# Mutating a nanobody against a universal stress protein

The starting design is a nanobody (VHH) modelled against a helix and neighbouring strands of a universal stress protein from Halobacteriales.

Target: MNNRVLVPVDGSENAWKAFEFAINEHNDDTLVVLYVVNPLEGEYELTGAKKRAKKRSKQIEQEVHDRVAEHNNSVDLQYVTREGRPQEEILAYIDESNIDQVVIGTRGLSGIKRILMGSVTETIVRKASVPVNVI

Starting design: QVQLQESGGGLVQAGGSLRLSCAASGSIIGVEQITWYRQAPGKQREWVATMNRDGDETYASSVEGRFTLSRDNAKNTVYLQMNSLKPEDTAVYYCNLNTLTPMYWGQGTQVTVSS

In silico complex, binder last:
């Protein structure tokens, strides 16, 4: 069965590690890569801010495709953008888009038995209606 | 269920232009993205360009500035205008339509660029 696997990205190293994992482990599935533009973290109300957000999204999409090409170009890929608070938009996307599971990044275990999980990832783990694999 | 048919390929000299069409059997309004890929003999499938739901366009660096996406929602058709063609653009070009579920692929159209 061709599962739909949601992979939220924000351009961070941890998000890219999760994406690389999904490419390798879900190569027969559809990867839905979701980038959420968060207007509250920038000067969204300015025309220049909106243009910069679109430029960032294009850069992220190019990086997504570059990474797929480096591994195996057979994985089915959708690149999707939404605007809003990341945790809210990710949870909404899960519920409306037939997502079967989520692969999402967090800070890795640093050799000490402490795990630092970003607030977005923690919210998704707690509230998602589907399995979540934290990388 | 949507069927896609690419057309517009052919043989062209380097520096020339072609316009590819991808006709859908159903509405393309509201789809998440429309993507062109290409595959040359013996190579992996290569992403070419994407148009998202808002109409924003993203291109692979190898074609940026030379290729342009457009669409006609009334005809349920997506276009890829290819200018300044090079021999390395020789490939079978595939149209891909991404809905929330599922993805749809066309059968491909051959583009051959002679030097």
């Amino acid at each position: 069965m061709n599962n739909r696997v949601l992979v939220p990205v924000d351009g961070s190293e941890n998000a890219w590690k999760a994406f690389e994992f999904a490419i390798n482990e879900h190569n027969d599935d559809t990867l839905v890569v979701l980038y959420v533009v968060n207007p509250l973290e920038g000067e969204y109300e300015l025309t220049g801010a909106k243009k910069r957000a679109k430029k960032r999204s294009k850069q992220i999409e190019q990086e997504v495709h570059d990474r797929v090409a480096e591994h195996n170009n057979s994985v089915d890929l959708q690149y999707v953008t939404r605007e809003g608070r990341p945790q809210e938009e990710i949870l909404a996307y899960i519920d409306e888009s037939n997502i079967d599971q989520v692969v999402i990044g967090t800070r890795g275990l640093s050799g000490i038995k402490r795990i630092l999980m970003g607030s977005v990832t923690e919210t998704i783990v707690r509230k998602a209606s589907v399995p979540v694999n934290v990388i | 269920q949507v069927q896609l048919q690419e057309s517009g390929g052919g043989l062209v000299q380097a520096g020339g232009s072609l316009r590819l069409s991808c006709a859908a059997s159903g509405s393309i309004i509201g789809v998440e993205q429309i993507t062109w890929y290409r595959q040359a003999p013996g190579k992996q499938r290569e992403w070419v360009a994407t148009m998202n739901r808002d109409g924003d366009e993203t291109y692979a660096s190898s074609v940026e500035g030379r290729f342009t996406l457009s669409r006609d929602n009334a005809k349920n058709t997506v276009y890829l205008q290819m200018n300044s063609l090079k021999p390395e653009d020789t490939a079978v070009y595939y149209c891909n339509l991404n809905t929330l579920t599922p993805m749809y692929w066309g059968q491909g159209t051959q583009v051959t660029v002679s030097s």

Numbering is sequential along each chain, not by an antibody scheme. The structures and binding effects here are all predictions, not experimental findings.

The binder's CDR2 and framework Trp47 meet the target's helix around Lys58, Glu61, Gln62 and His65. CDR1 reaches the target's Tyr79 and Arg82, while CDR3 lies on its strand residues Arg4, Asp76 and Gln78.

Each trial mutates the working design, the best binder so far, and is compared with it. Mutations carry forward only when the prediction improves.

## Trial 1: R53K, T101V and M103N

True or false: this variant and the starting design are predicted to bind about equally? False; the variant does better and becomes the working design.

Met103 packed on the target's Asp76 and Gln78, whereas Asn103 hydrogen-bonds to Asp76, plausibly a better match for a carboxylate. Val101 loses most of threonine's packing on the target's Arg4, and Lys53, like the arginine before it, sits near the target's positive Arg82. No single mutation can take the credit.

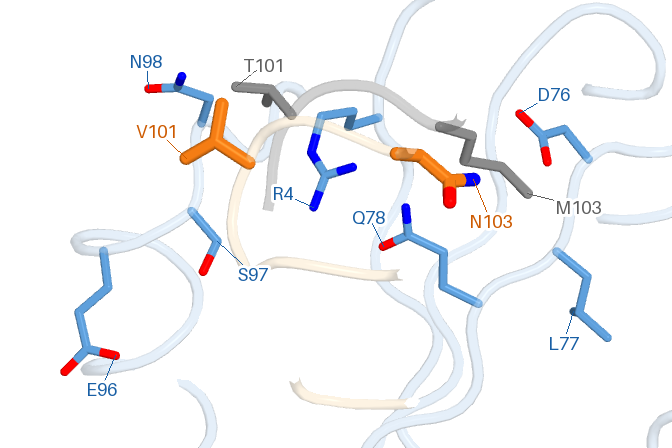
M103N and T101V near the target's Arg4, Asp76 and Gln78, with old side chains gray, new ones orange and target residues blue. Dashes in these pictures mark polar contacts in a single prediction; the description keeps to bonds found in a majority of the models.

## Trial 2: N98G, T99V and N103T

Do these mutations reduce predicted affinity? Yes, sharply, and no reliable pose emerges.

The binder's Asn98 and Asn103 hydrogen-bonded to the target's Gln78 and Asp76, while Thr99 only grazed Gln78. Removing both amides may leave CDR3 unanchored.

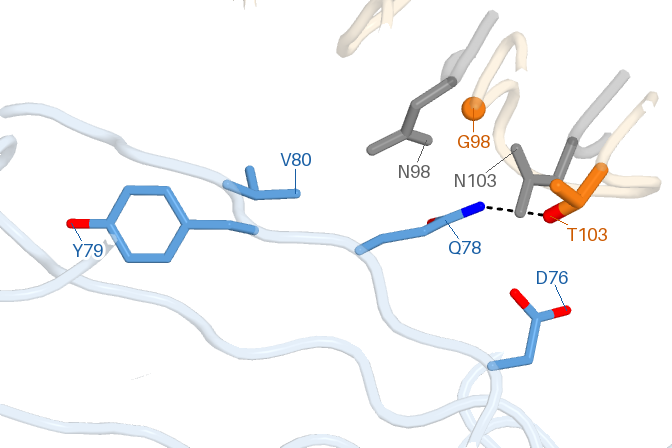
N103T and N98G near the target's Asp76 and Gln78.

## Trial 3: D56Y, N98R and V101I

Good or bad for predicted binding? Very bad; the binder cannot be placed with confidence.

Tyr56 cannot reproduce aspartate's salt bridge with the target's Lys54, and Arg98 may be too long for asparagine's place against the target's Gln78. Ile101 replaces a residue that made little contact.

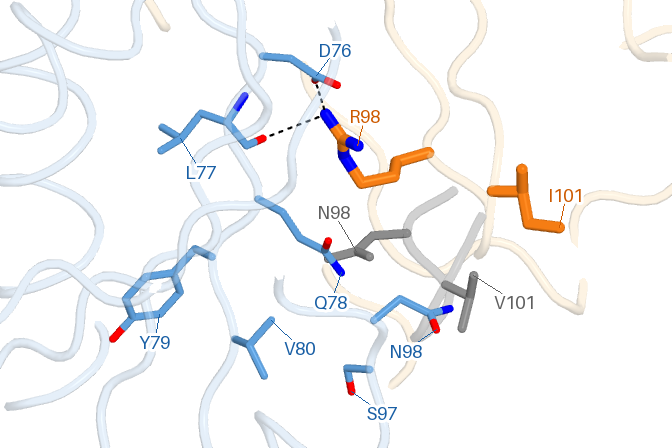
N98R and V101I near the target's Gln78 and Asn98.

## Trial 4: T50N and D56Y

How would a binder carrying these fare? Likely far worse than the working design, with no dependable pose.

Thr50 packed on and hydrogen-bonded to the target's Glu61, and Asp56 paired with its Lys54. Disturbing both may loosen CDR2 from the helix.

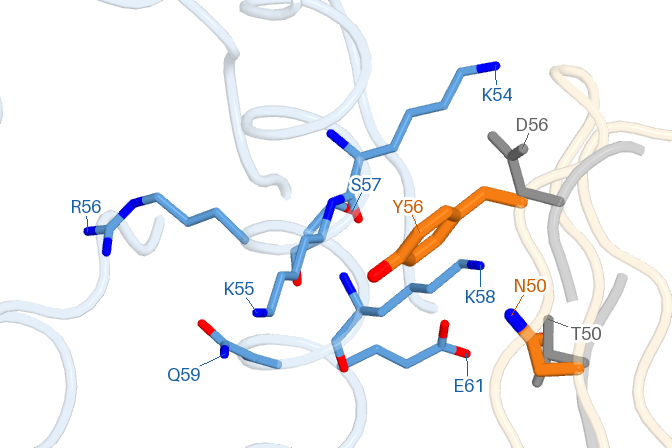
T50N and D56Y, laid onto the earlier pose, near the target's Lys54 and Glu61.

## Trial 5: Y59F and V101R

Would these be worth keeping? Yes, predicted binding improves, and both join the working design.

Phe59 keeps tyrosine's hydrogen bond to the target's Gln62, which uses the binder's backbone and needs no hydroxyl. Arg101, like valine, only brushes the target's Arg4 and Asn98, and Asn103 loses its bond to the target's Asp76. These contacts do not explain the gain.

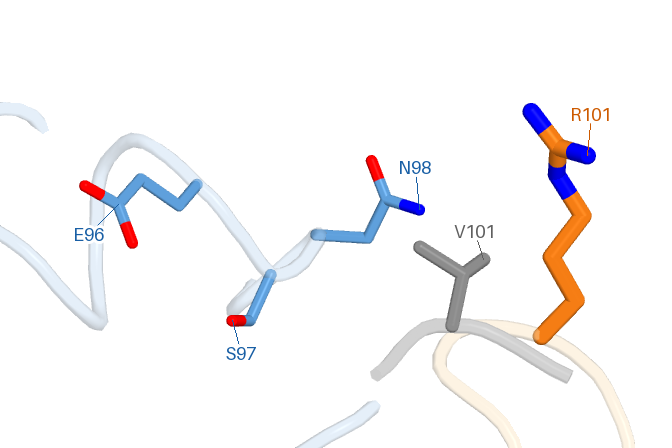
V101R near the target's Glu96, Ser97 and Asn98.

## Trial 6: Q33W, T50K and L100D

True or false: this variant should bind about as well as the working design? False; it is predicted to be far worse, and its placement is uncertain.

Gln33 hydrogen-bonded to the backbone of the target's Tyr79, Thr50 to its Glu61, and Leu100 packed on its Ser97. Adding bulk or charge in all three CDRs leaves the cause unclear.

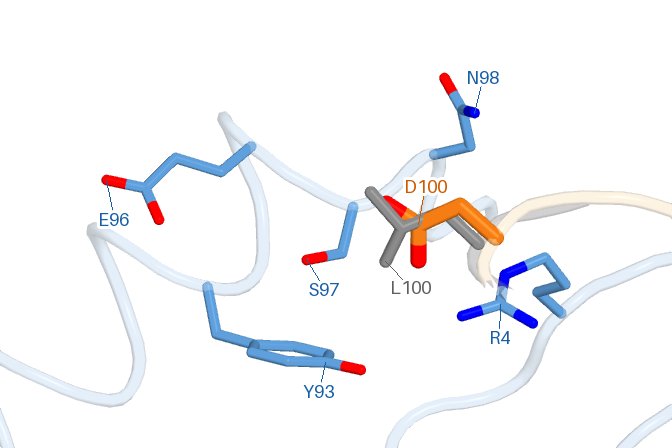
L100D, laid onto the earlier pose, near the target's Arg4 and Ser97.

## Trial 7: T58K and N98H

Does this pair lower expected affinity? Yes, greatly, leaving no trustworthy pose.

Thr58 hydrogen-bonded to the target's Glu61 and packed on its Lys58, which could repel an incoming lysine. Histidine also replaces the binder's Asn98, which rested on the target's Gln78.

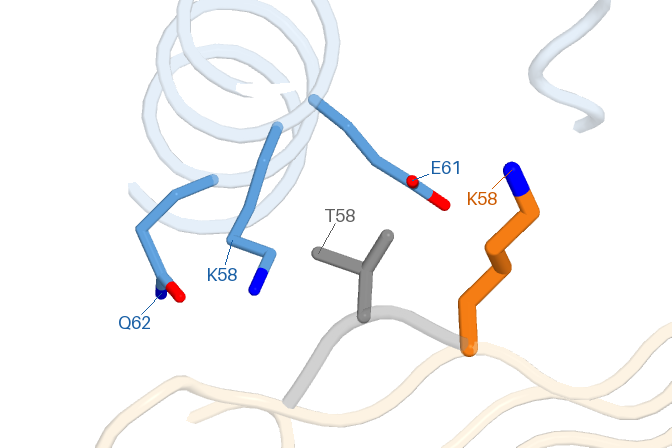
T58K near the target's Lys58, Glu61 and Gln62.

## Trial 8: K53A and L100I

Do these help or hurt modelled binding? They hurt.

Ala53 removes a positive charge near the target's Arg82 and makes no stable contact. Ile100 keeps leucine's backbone hydrogen bond to the target's Arg4 and its packing on Ser97. Nothing here accounts for the decline.

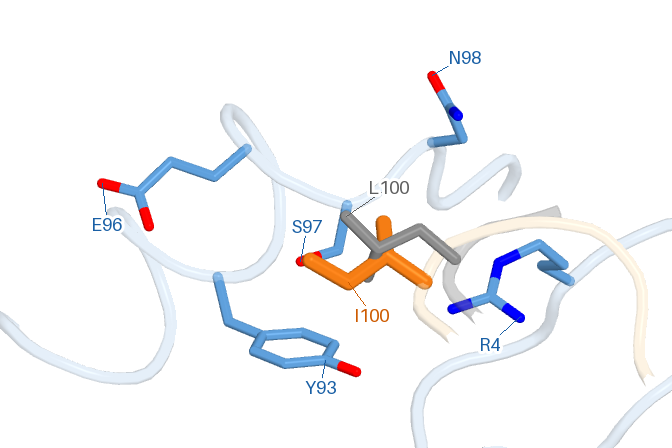
L100I near the target's Arg4 and Ser97.

## Trial 9: Q33L, N98Y and N103K

How would this variant compare with the working design? Likely far worse; it finds no convincing pose.

Leu33 cannot make glutamine's hydrogen bond to the target's Tyr79 backbone, and Tyr98 may crowd the target's Gln78, where asparagine packed. Lys103 replaces an asparagine then only skimming the target.

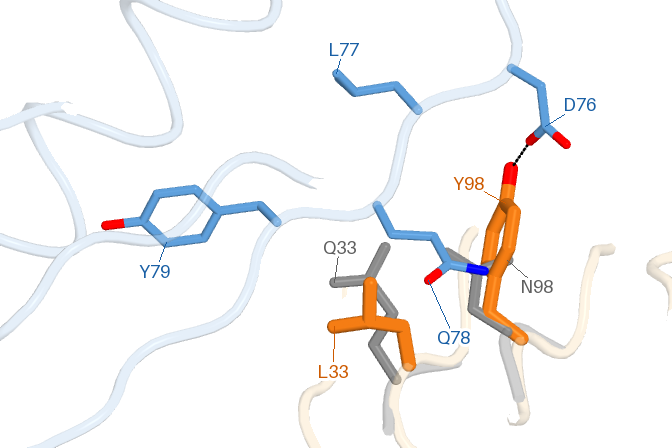
N98Y and Q33L near the target's Gln78 and Tyr79.

## Trial 10: N52D, T99D and L100I

Are these worth adopting? No, predicted binding declines.

Asp52 gains a salt bridge with the target's Lys54, where asparagine had no lasting contact. However, positions 99 and 100 lose their backbone hydrogen bonds to the target's Gln78 and Arg4, along with packing on its Ser97. The CDR3 losses seem to outweigh the new charge pair.

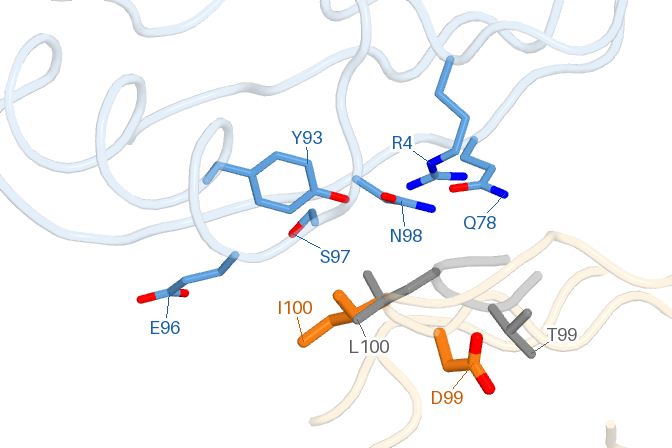
L100I and T99D near the target's Arg4, Gln78 and Ser97.

## Trial 11: N98Y and L100H

True or false: predicted binding stays about the same? False; it falls steeply, and no pose is credible.

The binder's Asn98 and Leu100 packed on the target's Gln78 and Ser97. Two aromatic rings may fit those spots poorly.

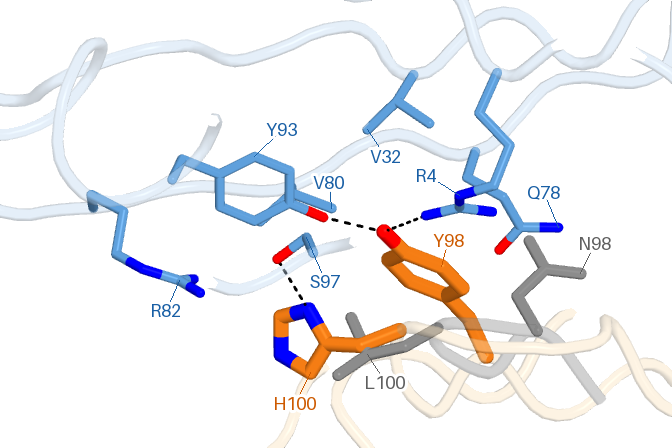
L100H and N98Y near the target's Arg4, Gln78 and Ser97.

## Trial 12: N52G, T99G and L100N

Does this set weaken predicted affinity? Yes, severely, with the pose unresolved.

Asn52 had no consistent contact, but Thr99 and Leu100 bonded through their backbones to the target's Gln78 and Arg4. Glycine may make the loops too flexible, and Asn100 gives up leucine's nonpolar surface.

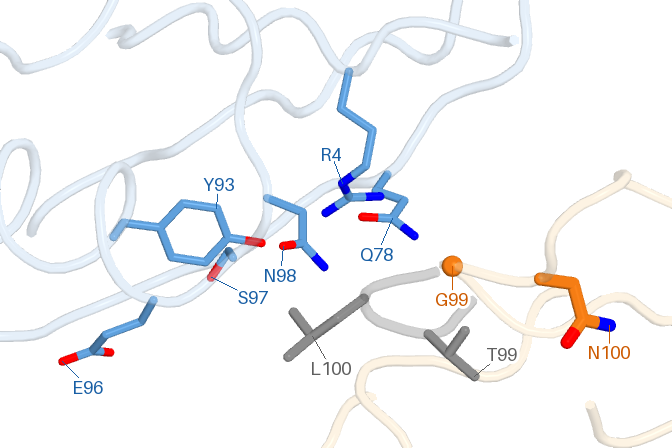
L100N and T99G, laid onto the earlier pose, near the target's Arg4 and Gln78.

## Trial 13: T50D and E57D

Good or bad for computed binding? Bad.

Asp57 keeps glutamate's backbone bond to the target's Lys58 and adds a salt bridge. But Asp50 sets a negative charge beside the target's Glu61, where threonine hydrogen-bonded, and Gln33 loses its bond to the target's Tyr79. Repulsion probably outweighs the added bridge.

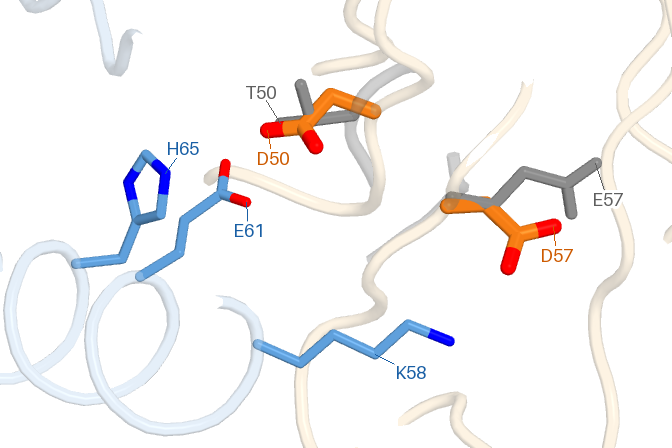
T50D and E57D near the target's Lys58 and Glu61.

## Trial 14: T58S and L100T

How would the binder fare with these? Likely better, so both enter the working design.

Ser58 keeps the hydrogen bond to the target's Glu61 without threonine's packing. Thr100 rests on the target's Asn98, giving up leucine's contacts with Arg4 and Ser97.

Elsewhere, the binder's Gln33 bonds to the target's Leu77 backbone, Ser61 bonds through its own backbone to the target's Gln62, and Glu64 pairs with the target's Lys58. The binder's Glu32, Trp47 and Thr50 lose polar links to the target's Arg82, His65 and Glu61. The smaller side chains may let the interface resettle, though neither is tested alone.

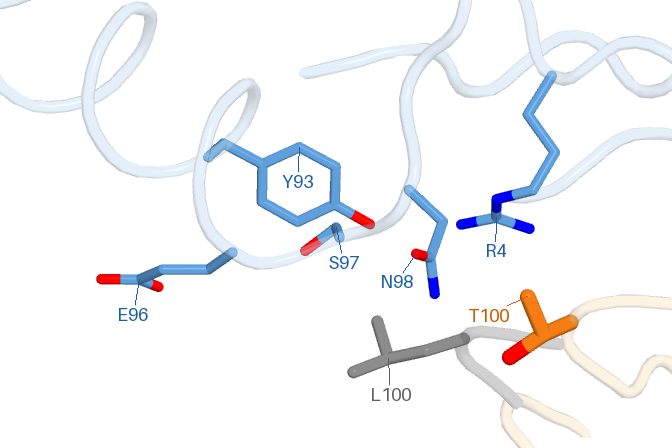
L100T near the target's Arg4, Ser97 and Asn98.

## Trial 15: I29Y, S58T and N103A

Do these earn a place in the working design? No, modelled binding drops.

Tyr29, like isoleucine, makes no persistent contact. Thr58 restores packing on the target's Lys58 and Glu61, and some earlier contacts return as newer ones go. Ala103 forfeits the hydrogen bonds that asparagine now makes with the target's Thr30 and Asp76, a plausible cost.

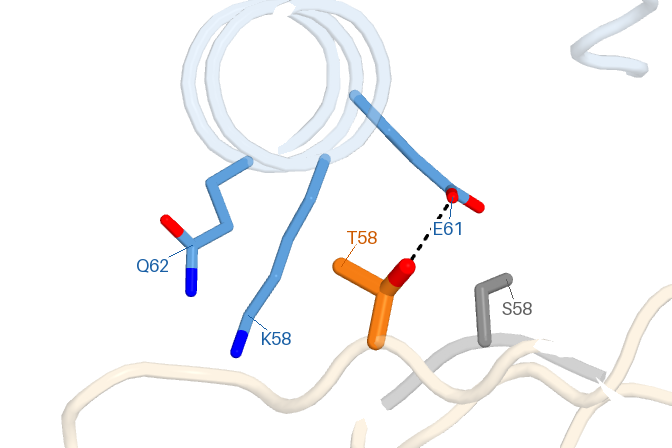
S58T near the target's Lys58, Glu61 and Gln62.

## Trial 16: S58L and R101F

True or false: this variant is expected to match the working design? False; it is predicted to bind far worse, and the pose shifts.

Leu58 packs on the helix but lacks serine's hydrogen bond to the target's Glu61. In the working design, Arg101 now bonds to the target's Asn2 backbone and forms a salt bridge with its Asp100; Phe101 just packs on the target's Arg4. Nonpolar packing appears a poor substitute here.

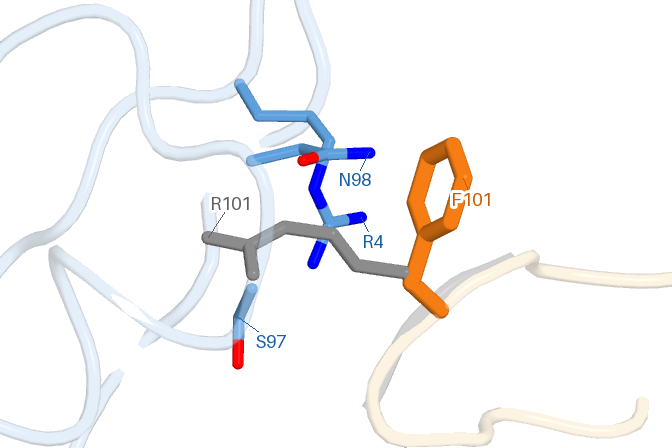
R101F, with the old binder laid onto the new pose, near the target's Arg4 and Asn98.

## Trial 17: T99Y and N103G

Do these cost predicted affinity? Yes, a great deal.

Tyr99 gains a backbone hydrogen bond to the target's Gln78, which threonine hardly reached. Gly103 loses asparagine's bonds to the target's Thr30 and Asp76, echoing the alanine variant and suggesting that this amide matters.

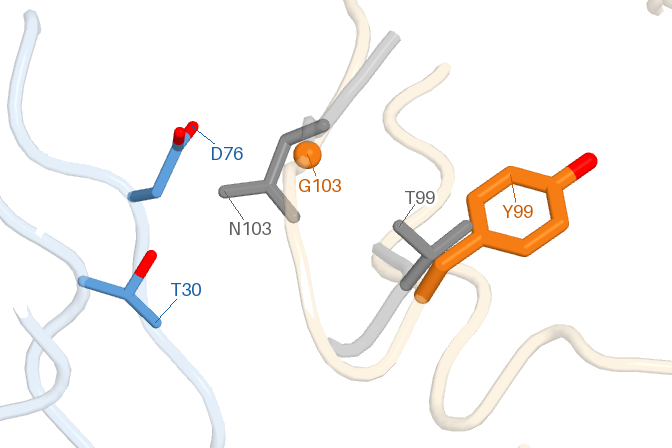
N103G and T99Y near the target's Thr30 and Asp76.

## Trial 18: N98D and N103H

Favorable or unfavorable for predicted binding? Strongly unfavorable, with no settled pose.

The binder's Asn98 bonded to the target's Leu77 backbone, and Asn103 to its Thr30 and Asp76. Aspartate has asparagine's size but cannot donate a hydrogen bond, and histidine may misplace its donors.

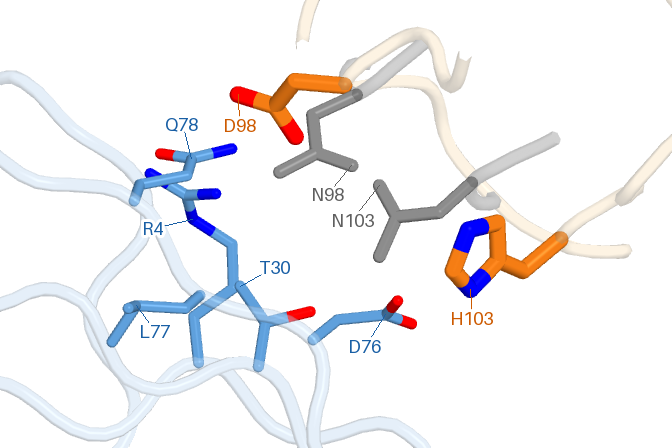
N103H and N98D, laid onto the earlier pose, near the target's Thr30, Asp76 and Leu77.

## What this target wants

The best design comes from trial 14 and differs from the start by R53K, T58S, Y59F, L100T, T101R and M103N. It is predicted to bind far better, with moderate confidence in the interface.

Final design: QVQLQESGGGLVQAGGSLRLSCAASGSIIGVEQITWYRQAPGKQREWVATMNKDGDESFASSVEGRFTLSRDNAKNTVYLQMNSLKPEDTAVYYCNLNTTRPNYWGQGTQVTVSS

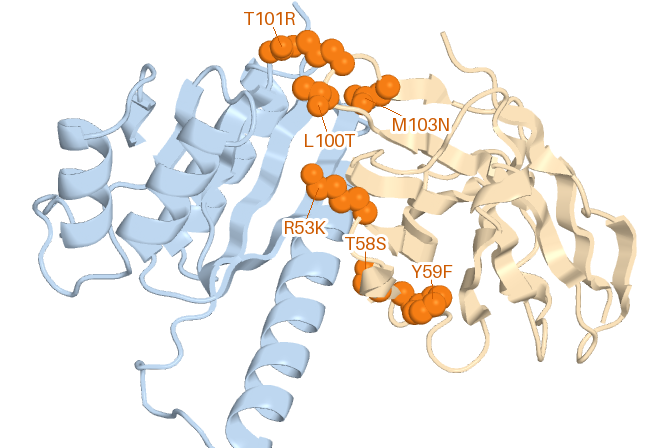
The final complex, with the target pale blue, the binder pale orange and the changed side chains as orange spheres.

The predictions favor a polar CDR3: Asn98 against the target's Leu77 and Gln78, Asn103 bonding to its Thr30 and Asp76, compact Thr100, and Arg101 reaching its Asp100. Every variant replacing the binder's Asn98 loses a reliable pose, though each carries other mutations too. CDR1's Gln33 adds another amide along the same strand.

On the helix, they favor a small hydroxyl side chain at binder position 58 for the target's Glu61, aromatic Trp47 for packing, and acidic Glu64 opposite the target's Lys58. They argue against charge at binder position 50, long side chains at 58, glycine in CDR3, and giving up established hydrogen bonds for bulk or an extra salt bridge.